Recognition of pyrrolidone-carboxylate peptidase by an antibody Fv

The target was a pyrrolidone-carboxylate peptidase from Alphaproteobacteria, or possibly one domain of it. Enzymes of this family remove pyroglutamate from the amino terminus of peptides.

Target sequence: MRHTVKTILVTGFSPFPGAPVNPTEKLMRRLPKRLGRNRSGACFVFHVLPTTWAGRWQVTEKLRLEIRPDAIVHFGVDGTRRTLNIETRAVNRATRVRPDAEGHSPGRPELGSGQQRARSATLPGRALLRAAGTAGAPAALSTDAGTYLCNATLWDSLGSGIPSIFVHVPSLPRGRRDRRPPFHVIEDAAVRLLQETARRLR

Starting Fv: VH: EVQLVQSGAEVKKPGASVKVSCKASGYTFTSPTMHWVRQAPGQGLEWMGRIMPNIGQPNYAQKFQGRVTMTRDTSISTAYMELSRLRSDDTAVYYCARGILDYWGQGTLVTVSS VL: QSVLTQPPSVSEAPRQRVTISCSGSSSDSENSFFHWYQQLPGKAPKLLIYYDFIRPAGVSDRFSGSKSGTSASLAISGLQSEDEADYYCAAKLSRKFATVFGGGTKLTVL

In silico complex, binder last:
């Protein structure tokens, strides 16, 4: 059987009122310039998802069906984080008390109708953590992606059977005493993480 | 089976106010936002503003700030748009539309003439 | 002020393909998701395409949407006389709660 070039779908999120600057949107614009096909051996497809309950699912599902990627790496901002968090677990919960950027809420508290309560990431979180660390980024594994849009997006991609993982990034630092990583550190970490993802698909 | 049914056509004199209603059915009224969009004769669509029906918080287009008021009554699943200090160039069809504007009311013609 | 620019009219023969463009300013449009609406004469607008490329149920696959940079396009293949209508693009400004419409495009099927 001939080798085929592996395709990796990479997503970030659009800004919303709680995050008027979303570093993951900028990341989707910058990463194509940093990831040459010849260096990684994979084809990367970058896309920004809407920050809405229905829209993030509708767009992501359409992308999965049309692109048929070999792996998916989602990025999202969480202003409560101080480090990059590689999320290894999604839960079958959708909070109904936090509306999305359009003011909408989910109709049900569960993401799926079945008995499954959680899904484990299917890309190797520890290897991706080490790769992000080579860029000097403060990073950790996490099993708690919350119950909002980021968790929902990981849940849906894991349910497709495509190897998937989610990376939470902190908000960009404000002022000189803020110790959160600056954008260039996040970008470098994302490059290393995505190159490792590509190596693992060979 | 989502429906948005608006109040009937109105004729107003300059300086008056008009209040258009939009009664929703077939969905949870408080979940999606409600928008108001107008269209002057022979012209394009013009966004006027929106309201979040769950909390009653409106956001208005700058052009209408100070003249428009958007409200709702959740007990009867009805949104309202009131435009004050009417001018002849406010003659238009006024639409309500929900969410990503996926469902629209039938439109309400408001004619402003002396 | 609308920042979405559409051609005022386009025309094409039956059974052919037409594309309607929608161009935005670089600062706002780069972060927007585009929706497309068809307005038949005397009728309310109808959603054709949402989030750049998704068709709602009941909309013919002759309609498709795409986005490149700050511009969006609606394509209609297999043109039919009932496609004669006004077509509007709309976008949500990603940093605001505002919706903006393009000026509209009148499609004529010759």
């Amino acid at each position: 059987m001939r080798h085929t070039v592996k395709t990796i779908l990479v997503t970030g999120f659009s800004p919303f009122p709680g995050a008027p600057v979303n570093p993951t949107e900028k990341l989707m614009r910058r990463l194509p310039k940093r990831l040459g096909r010849n260096r990684s051996g994979a084809c990367f497809v970058f896309h920004v998802l809407p920050t809405t309950w229905a829209g993030r699912w509708q767009v992501t599902e359409k992308l999965r069906l049309e692109i048929r990627p070999d792996a998916i790496v989602h990025f999202g901002v969480d202003g409560t984080r101080r480090t990059l968090n590689i999320e290894t677990r999604a839960v079958n919960r959708a909070t109904r008390v936090r509306p999305d950027a359009e003011g909408h809420s989910p109709g049900r508290p569960e993401l799926g109708s079945g008995q499954q309560r959680a899904r484990s990431a299917t890309l190797p979180g520890r290897a991706l953590l080490r790769a992000a660390g080579t860029a000097g980024a403060p990073a950790a594994l996490s099993t708690d992606a919350g119950t909002y849009l980021c968790n929902a997006t990981l849940w849906d991609s894991l349910g497709s059977g495509i190897p998937s993982i989610f990376v939470h990034v902190p908000s960009l630092p404000r002022g000189r005493r803020d110790r959160r990583p600056p954008f260039h550190v996040i970008e470098d970490a994302a490059v290393r993480l995505l190159q490792e993802t590509a190596r693992r698909l060979r | 089976e989502v429906q948005l049914v608006q109040s009937g056509a109105e004729v107003k004199k300059p300086g008056a106010s008009v209040k258009v209603s939009c009664k929703a059915s077939g969905y949870t009224f408080t979940s999606p936002t409600m928008h108001w969009v107008r269209q002057a004769p022979g012209q394009g669509l013009e966004w006027m503003g929106r309201i979040m029906p769950n909390i009653g918080q409106p956001n208005y287009a700058q052009k209408f700030q100070g003249r428009v008021t958007m409200t709702r009554d959740t007990s009867i699943s009805t949104a309202y748009m009131e435009l004050s200090r009417l001018r002849s160039d406010d003659t238009a069809v006024y639409y309500c539309a929900r969410g990503i504007l996926d469902y629209w009311g039938q439109g309400t013609l408001v004619t402003v003439s002396s | 002020q609308s920042v979405l620019t559409q051609p005022p009219s386009v025309s094409e023969a039956p059974r052919q393909r037409v594309t309607i463009s929608c161009s935005g300013s670089s600062s706002d449009s780069e972060n927007s998701f585009f929706h497309w609406y068809q307005q038949l004469p005397g009728k309310a607008p109808k959603l054709l395409i949402y989030y750049d490329f998704i068709r709602p149920a009941g909309v013919s696959d002759r309609f498709s949407g795409s986005k490149s940079g700050t511009s969006a396009s609606l394509a209609i293949s297999g043109l039919q006389s009932e496609d004669e209508a006004d077509y509007y693009c709309a976008a949500k400004l990603s940093r605001k709660f505002a919706t903006v419409f393009g000026g509209g495009t009148k499609l004529t099927v010759l």

The site combined a helical face running from Gly55 to Leu63, the neighbouring Val48 to Thr52 segment, the helical residues Glu25 and Arg29, and loops spanning Ser14 to Pro20 and Pro99 to Ser105. Antibody residues here carry the prefix VH or VL, and numbered residues without a prefix belong to the target. Numbering is sequential along each chain. All structures and binding outcomes were computed, and none was measured in an experiment.

In the starting model, VL Phe33 rested against Ser14, Val48, Leu49 and Pro50, while the CDR-L2 residues VL Tyr51, VL Phe53 and VL Ile54 covered the helical face. VH Pro32 lay against His104. This design was the first template, meaning the best design so far, on which each step was made and against which it was judged.

The first step put aspartate in place of VH Ser31, valine in place of VL Ile54 and leucine in place of VL Phe97. Predicted binding was much weaker. The valine touched Val59 and Lys62 but gave up Gln58, and the leucine lost the ring's contact with Pro17. The aspartate, like the serine, only grazed the His104 loop. Reduced nonpolar coverage was a plausible cause, and the template was kept.

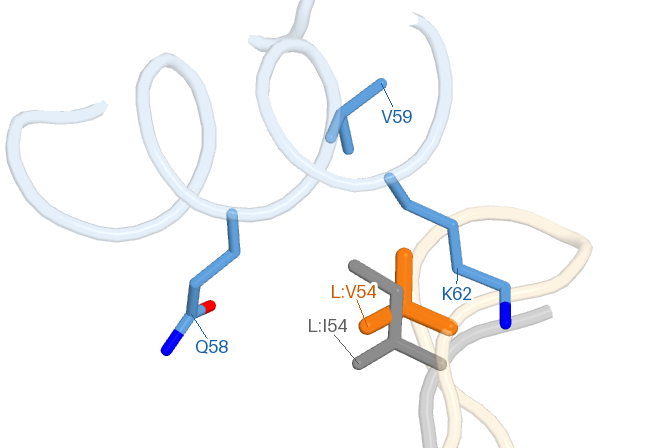
Valine in place of VL Ile54 near Gln58, Val59 and Lys62, with the old side chain gray, the new one orange and target residues blue. Here and below, any dashes link polar atoms that lie close in one sampled model; the text counts only contacts that most of the models share.

The next step introduced glutamine in place of VL Asn31, aspartate in place of VL Tyr50 and histidine in place of VL Arg95. The combination was predicted to be deleterious and was dropped. Glutamine stayed against Glu25 and histidine reached Pro15, but the short, charged aspartate scarcely met Gln58, where the framework tyrosine had rested. Losing that aromatic surface may have outweighed the new contact.

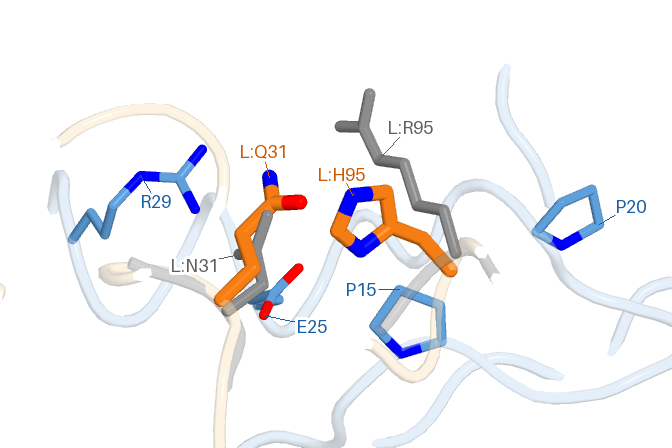
Glutamine in place of VL Asn31 and histidine in place of VL Arg95, with Pro15, Pro20, Glu25 and Arg29.

With tyrosine in place of VL Phe33 and tryptophan in place of VL Tyr51, predicted affinity decreased sharply. The variant could not be placed reliably on the target and was discarded. Both original rings had bordered Pro50, and VL Tyr51 had also touched Gly55 and Val59 and hydrogen-bonded to Thr52. This largely nonpolar patch may have had little room for an added hydroxyl and a larger ring together.

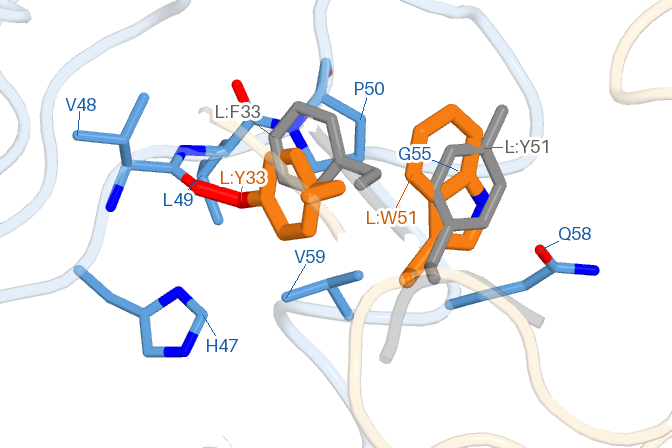
Tyrosine in place of VL Phe33 and tryptophan in place of VL Tyr51, with His47 to Pro50, Gly55, Gln58 and Val59.

Glutamine in place of VH Pro32, together with leucine in place of VL Phe33, was predicted to be severely damaging. No dependable binding geometry emerged, and neither replacement was kept. Glutamine removed the rigid ring that had lain against His104, while leucine, though hydrophobic, lacked the flat face that had stretched from Ser14 to Pro50. Either loss could have been responsible.

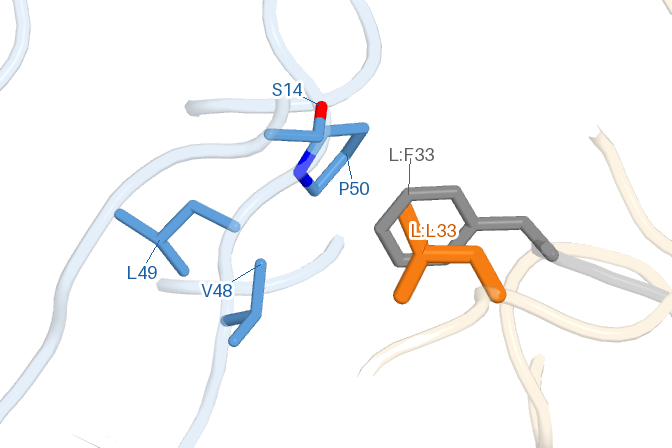
Leucine in place of VL Phe33, with Ser14, Val48, Leu49 and Pro50.

Another step combined serine in place of VH Arg50, glutamate in place of VL Asn31 and tryptophan in place of VL Tyr51. Predicted binding was weaker, so the template stood. Tryptophan covered much the same surface as tyrosine, but hydrogen-bonded to Gln58 instead of Thr52. The glutamate brought negative charge close to Glu25, a likely source of repulsion. The serine lost the arginine's faint contact with Glu102, although VH Ser31 gained a hydrogen bond to the Ser105 backbone.

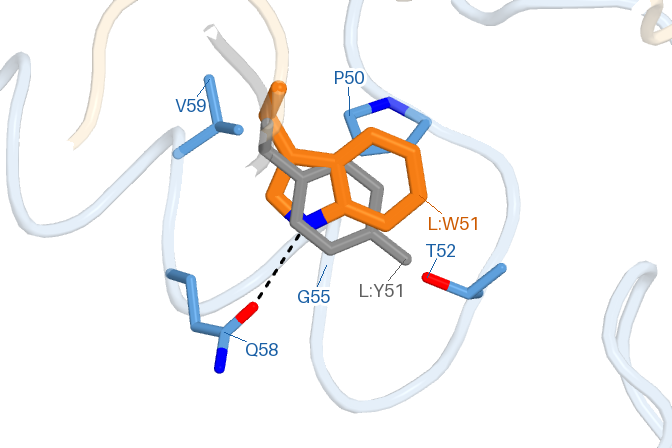
Tryptophan in place of VL Tyr51, with Pro50, Thr52, Gly55, Gln58 and Val59.

Tyrosine in place of VH Arg50, glutamine in place of VL Tyr51 and isoleucine in place of VL Phe97 were then tried together. They were predicted to be strongly deleterious and were set aside. The model gave no trustworthy arrangement of the complex. Removing the aromatic rings that had met Pro50 and Pro17 was one possible cause, since proline associates favourably with such rings.

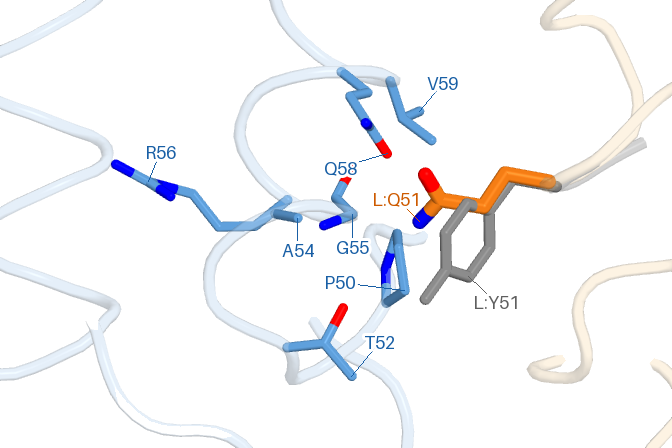
Glutamine in place of VL Tyr51, overlaid on the earlier design's pose, with Pro50, Thr52, Ala54 to Arg56, Gln58 and Val59.

Asparagine in place of VH Ser31 and serine in place of VH Arg50 were predicted to be neutral as a pair. Asparagine settled against His104 and hydrogen-bonded to the Ser105 backbone, whereas the new serine made no lasting contact. Elsewhere, VL Glu30 formed a salt bridge with Arg29, and VL Phe97 reached Pro15. These additions brought no net predicted gain, and the template was unchanged.

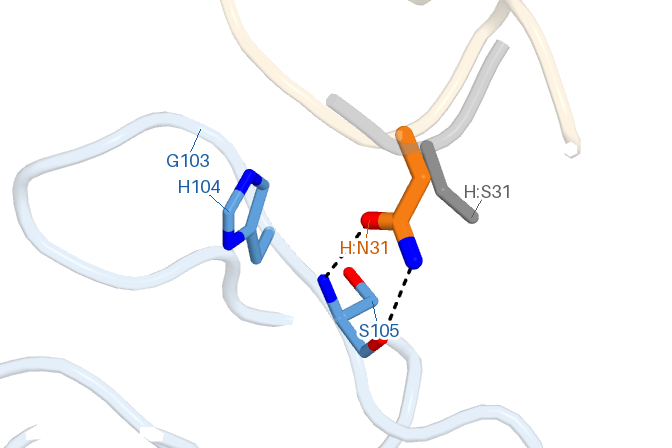
Asparagine in place of VH Ser31, with Gly103, His104 and Ser105.

When tryptophan was put in place of VL Phe33 and arginine in place of VL Tyr51, predicted affinity decreased greatly. The binding position became uncertain, and the pair was abandoned. A bulkier ring beside Leu49 and a flexible, charged side chain over Gly55 and Val59 probably suited this surface poorly.

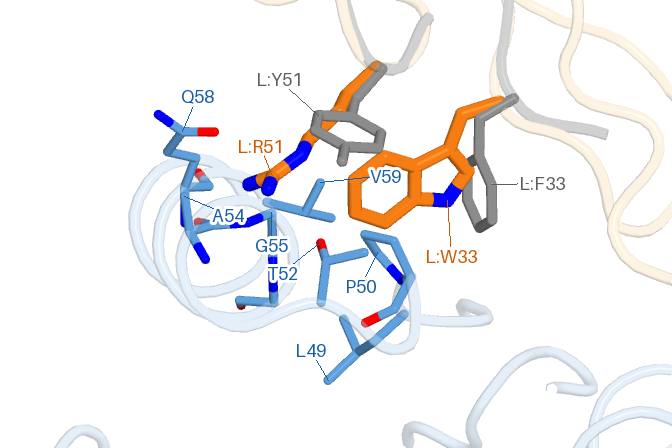
Tryptophan in place of VL Phe33 and arginine in place of VL Tyr51, overlaid on the earlier design's pose, with Leu49, Pro50, Thr52, Ala54 to Arg56, Gln58 and Val59.

The following step placed valine in place of VH Thr33 and alanine in place of VL Arg95. It was predicted to be advantageous, and the variant became the template. Threonine had only brushed Glu102 and His104. Valine, similar in shape but nonpolar, nestled against Gly103 and His104 and hydrogen-bonded to His104 through its backbone. VH Ser31 also gained hydrogen bonds to the backbone of Ser105 and Gly107. Neither residue at VL position 95 made steady contact, so a closer fit to the His104 loop was the likelier explanation.

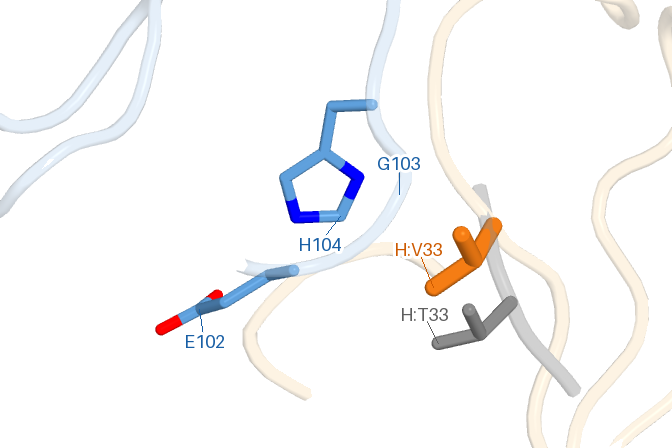
Valine in place of VH Thr33, with Glu102, Gly103 and His104.

On this template, lysine in place of VH Ser31, valine in place of VL Phe34 and glutamine in place of VL Ser94 gave weaker predicted binding and were not retained. Lysine merely skimmed the loop, losing the serine's hydrogen bonds to Ser105 and Gly107, and the bond from VH Asn54 to Ser105 disappeared too. Glutamine reached Pro15 and VL Ala95 met Pro20, apparently without compensating. VL position 34 had no steady contact with either side chain.

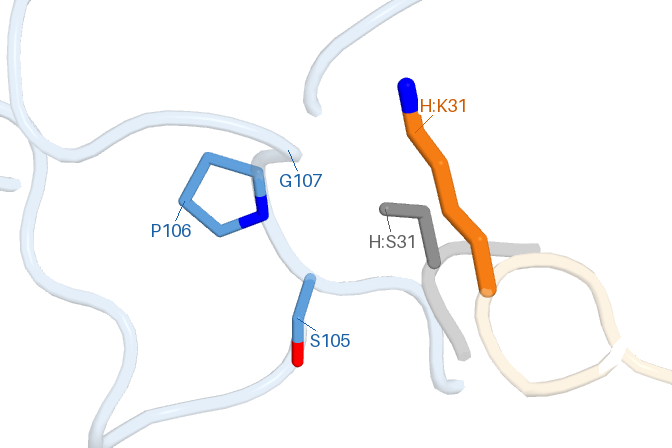
Lysine in place of VH Ser31, with Ser105, Pro106 and Gly107.

Lysine in place of VH Ser31 and glutamine in place of VL Ser94, with no other replacement, were predicted to be highly damaging. The glutamine now lay against Ala101. Lysine made a backbone hydrogen bond to His104, but the bonds to Ser105 and Gly107 were again absent, and VH Val33 lost its snug fit against Gly103 and His104. The long side chain may have kept the loop from seating. The template was retained.

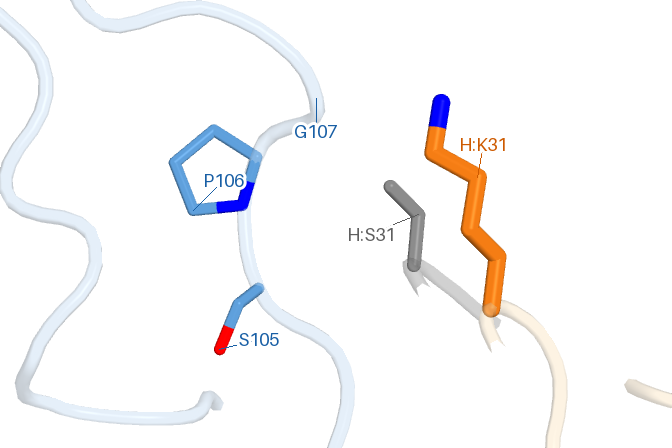
Lysine in place of VH Ser31, shown beside Ser105, Pro106 and Gly107.

A related step joined lysine in place of VH Ser31 and glutamine in place of VL Ser94 with asparagine in place of VH Met52. Predicted affinity decreased, and this variant was also dropped. Methionine had covered Pro99 and Gly103, whereas the shorter, polar asparagine hardly reached Gly103. The glutamine made only glancing contacts, and the hydrogen bonds to Ser105 and Gly107 were still missing. The contacts did not explain why the pair fared worse alone than with either third replacement.

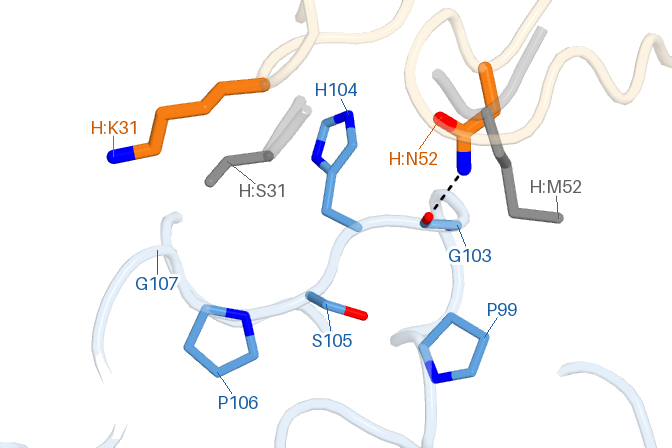
Lysine in place of VH Ser31 and asparagine in place of VH Met52, with Pro99 and Gly103 to Gly107.

Predicted binding was far weaker with glutamine in place of VH Arg50 and asparagine in place of VL Tyr51, and both were rejected. In this template the arginine had hydrogen-bonded to the Glu102 backbone, a link glutamine did not keep. Asparagine held only Val59, giving up Pro50, Gly55 and the bond to Thr52. A new hydrogen bond from VL Tyr50 to Gln58 evidently could not offset these losses.

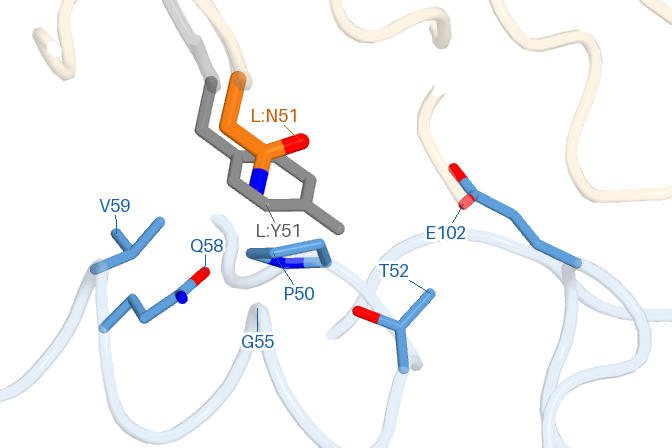
Asparagine in place of VL Tyr51, with Pro50, Thr52, Gly55, Gln58, Val59 and Glu102.

Threonine in place of VH Val33, a reversion, was paired with valine in place of VL Ile54. The step was predicted to be deleterious, leaving the template as it was. Threonine kept Gly103 but lost His104, and VH Ser31 no longer bonded to Gly107. On the helix, valine touched only Val59, where isoleucine had also reached Gln58 and Lys62. Both changes reduced nonpolar contact, and either could have mattered.

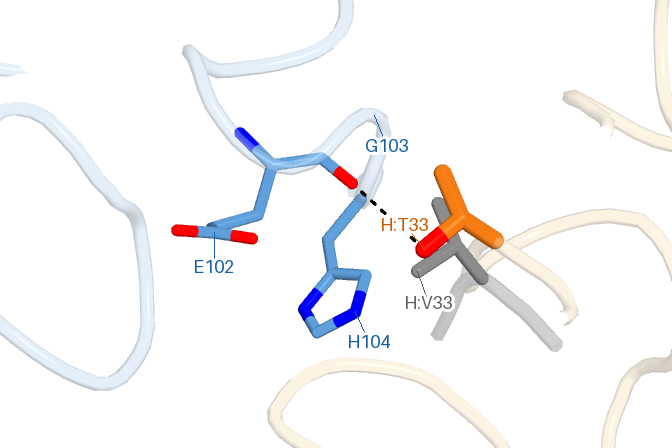
Threonine in place of VH Val33, with Glu102, Gly103 and His104.

Methionine in place of VH Leu101, leucine in place of VL Ile54 and leucine in place of VL Phe97 came next. Predicted affinity increased, and all were carried into a new template. VL Leu54 preserved contact with Gln58, Val59 and Lys62, and VL Leu97 touched Ala101 as well as Pro17. The methionine, like its predecessor, made no steady contact.

The Fv also shifted on the target. VH Val33 left Gly103 for Glu102, pairing with it backbone to backbone, and VH Arg50 bonded to the Ala101 backbone, while VH Ser31 lost its backbone pairing with Ser105 and its bond to Gly107. The gain may have come from this new seating. Leucine at VL position 97 had lost target contact in the first step, so its fit appeared to depend on context.

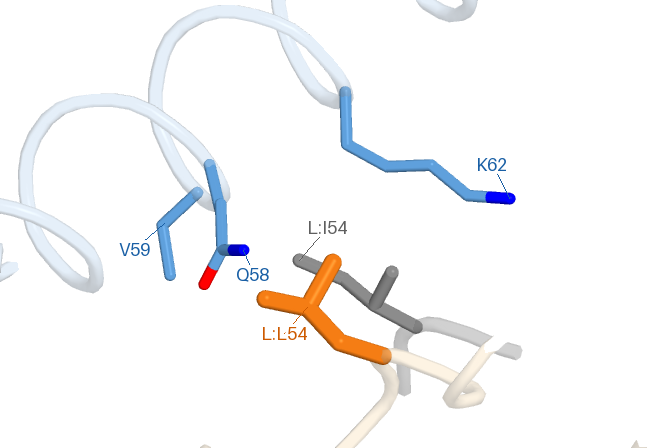
Leucine in place of VL Ile54, with Gln58, Val59 and Lys62.

Serine in place of VL Asn31, with serine in place of VL Ala98, was predicted to be beneficial, and both were adopted. VL Ser31 kept the contact with Pro15 that asparagine had made in this template and added a hydrogen bond to Glu25. A short hydroxyl donor suits a carboxylate and may have accounted for the gain, since VL position 98 had no steady contact before or after.

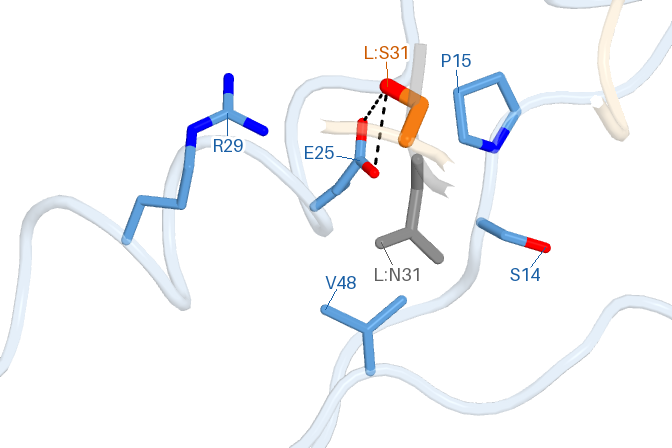
Serine in place of VL Asn31, with Ser14, Pro15, Glu25, Arg29 and Val48.

This variant was the best overall, with much stronger predicted binding than the starting Fv and a confidently modelled interface. It carried VH Val33 and VH Met101, together with VL Ser31, VL Leu54, VL Ala95, VL Leu97 and VL Ser98.

Final Fv: VH: EVQLVQSGAEVKKPGASVKVSCKASGYTFTSPVMHWVRQAPGQGLEWMGRIMPNIGQPNYAQKFQGRVTMTRDTSISTAYMELSRLRSDDTAVYYCARGIMDYWGQGTLVTVSS VL: QSVLTQPPSVSEAPRQRVTISCSGSSSDSESSFFHWYQQLPGKAPKLLIYYDFLRPAGVSDRFSGSKSGTSASLAISGLQSEDEADYYCAAKLSAKLSTVFGGGTKLTVL

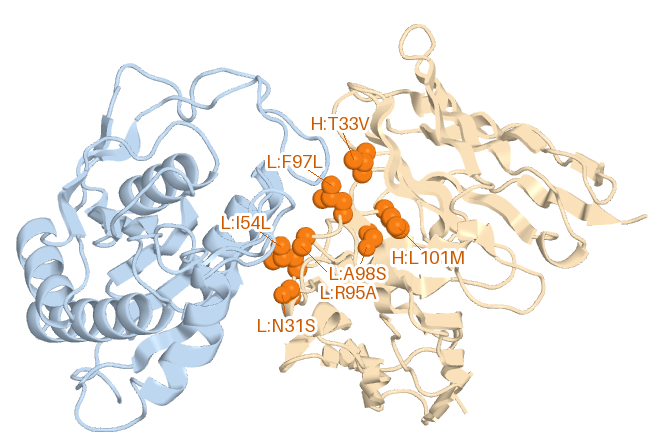
The final complex, with the target pale blue, the Fv pale orange and side chains that differ from the start as orange spheres.

Because replacements were always made in groups, the preferences of this target were inferences. The predictions favoured an aromatic core around Pro50, with VL Phe33 over Val48 and Leu49 and VL Tyr51 bonded to Thr52. Every variant that altered either ring fared worse. Along the helix from Gln58 to Leu63 they favoured broad coverage by VL Tyr50, VL Phe53 and a leucine or isoleucine at VL position 54. At the Pro99 to Ser105 loop they favoured compact VH Ser31, VH Pro32 and VH Val33, allowing backbone pairing with Glu102 and His104, supported by VH Arg50 and VH Met52. Small VL Ser94 and VL Ala95 and nonpolar VL Leu97 suited the prolines of the Ser14 loop, and a short, neutral donor at VL position 31 suited Glu25. The predictions argued against negative charge beside Glu25, against lysine at VH position 31 combined with glutamine at VL position 94, and against shortening the side chains that covered the helix.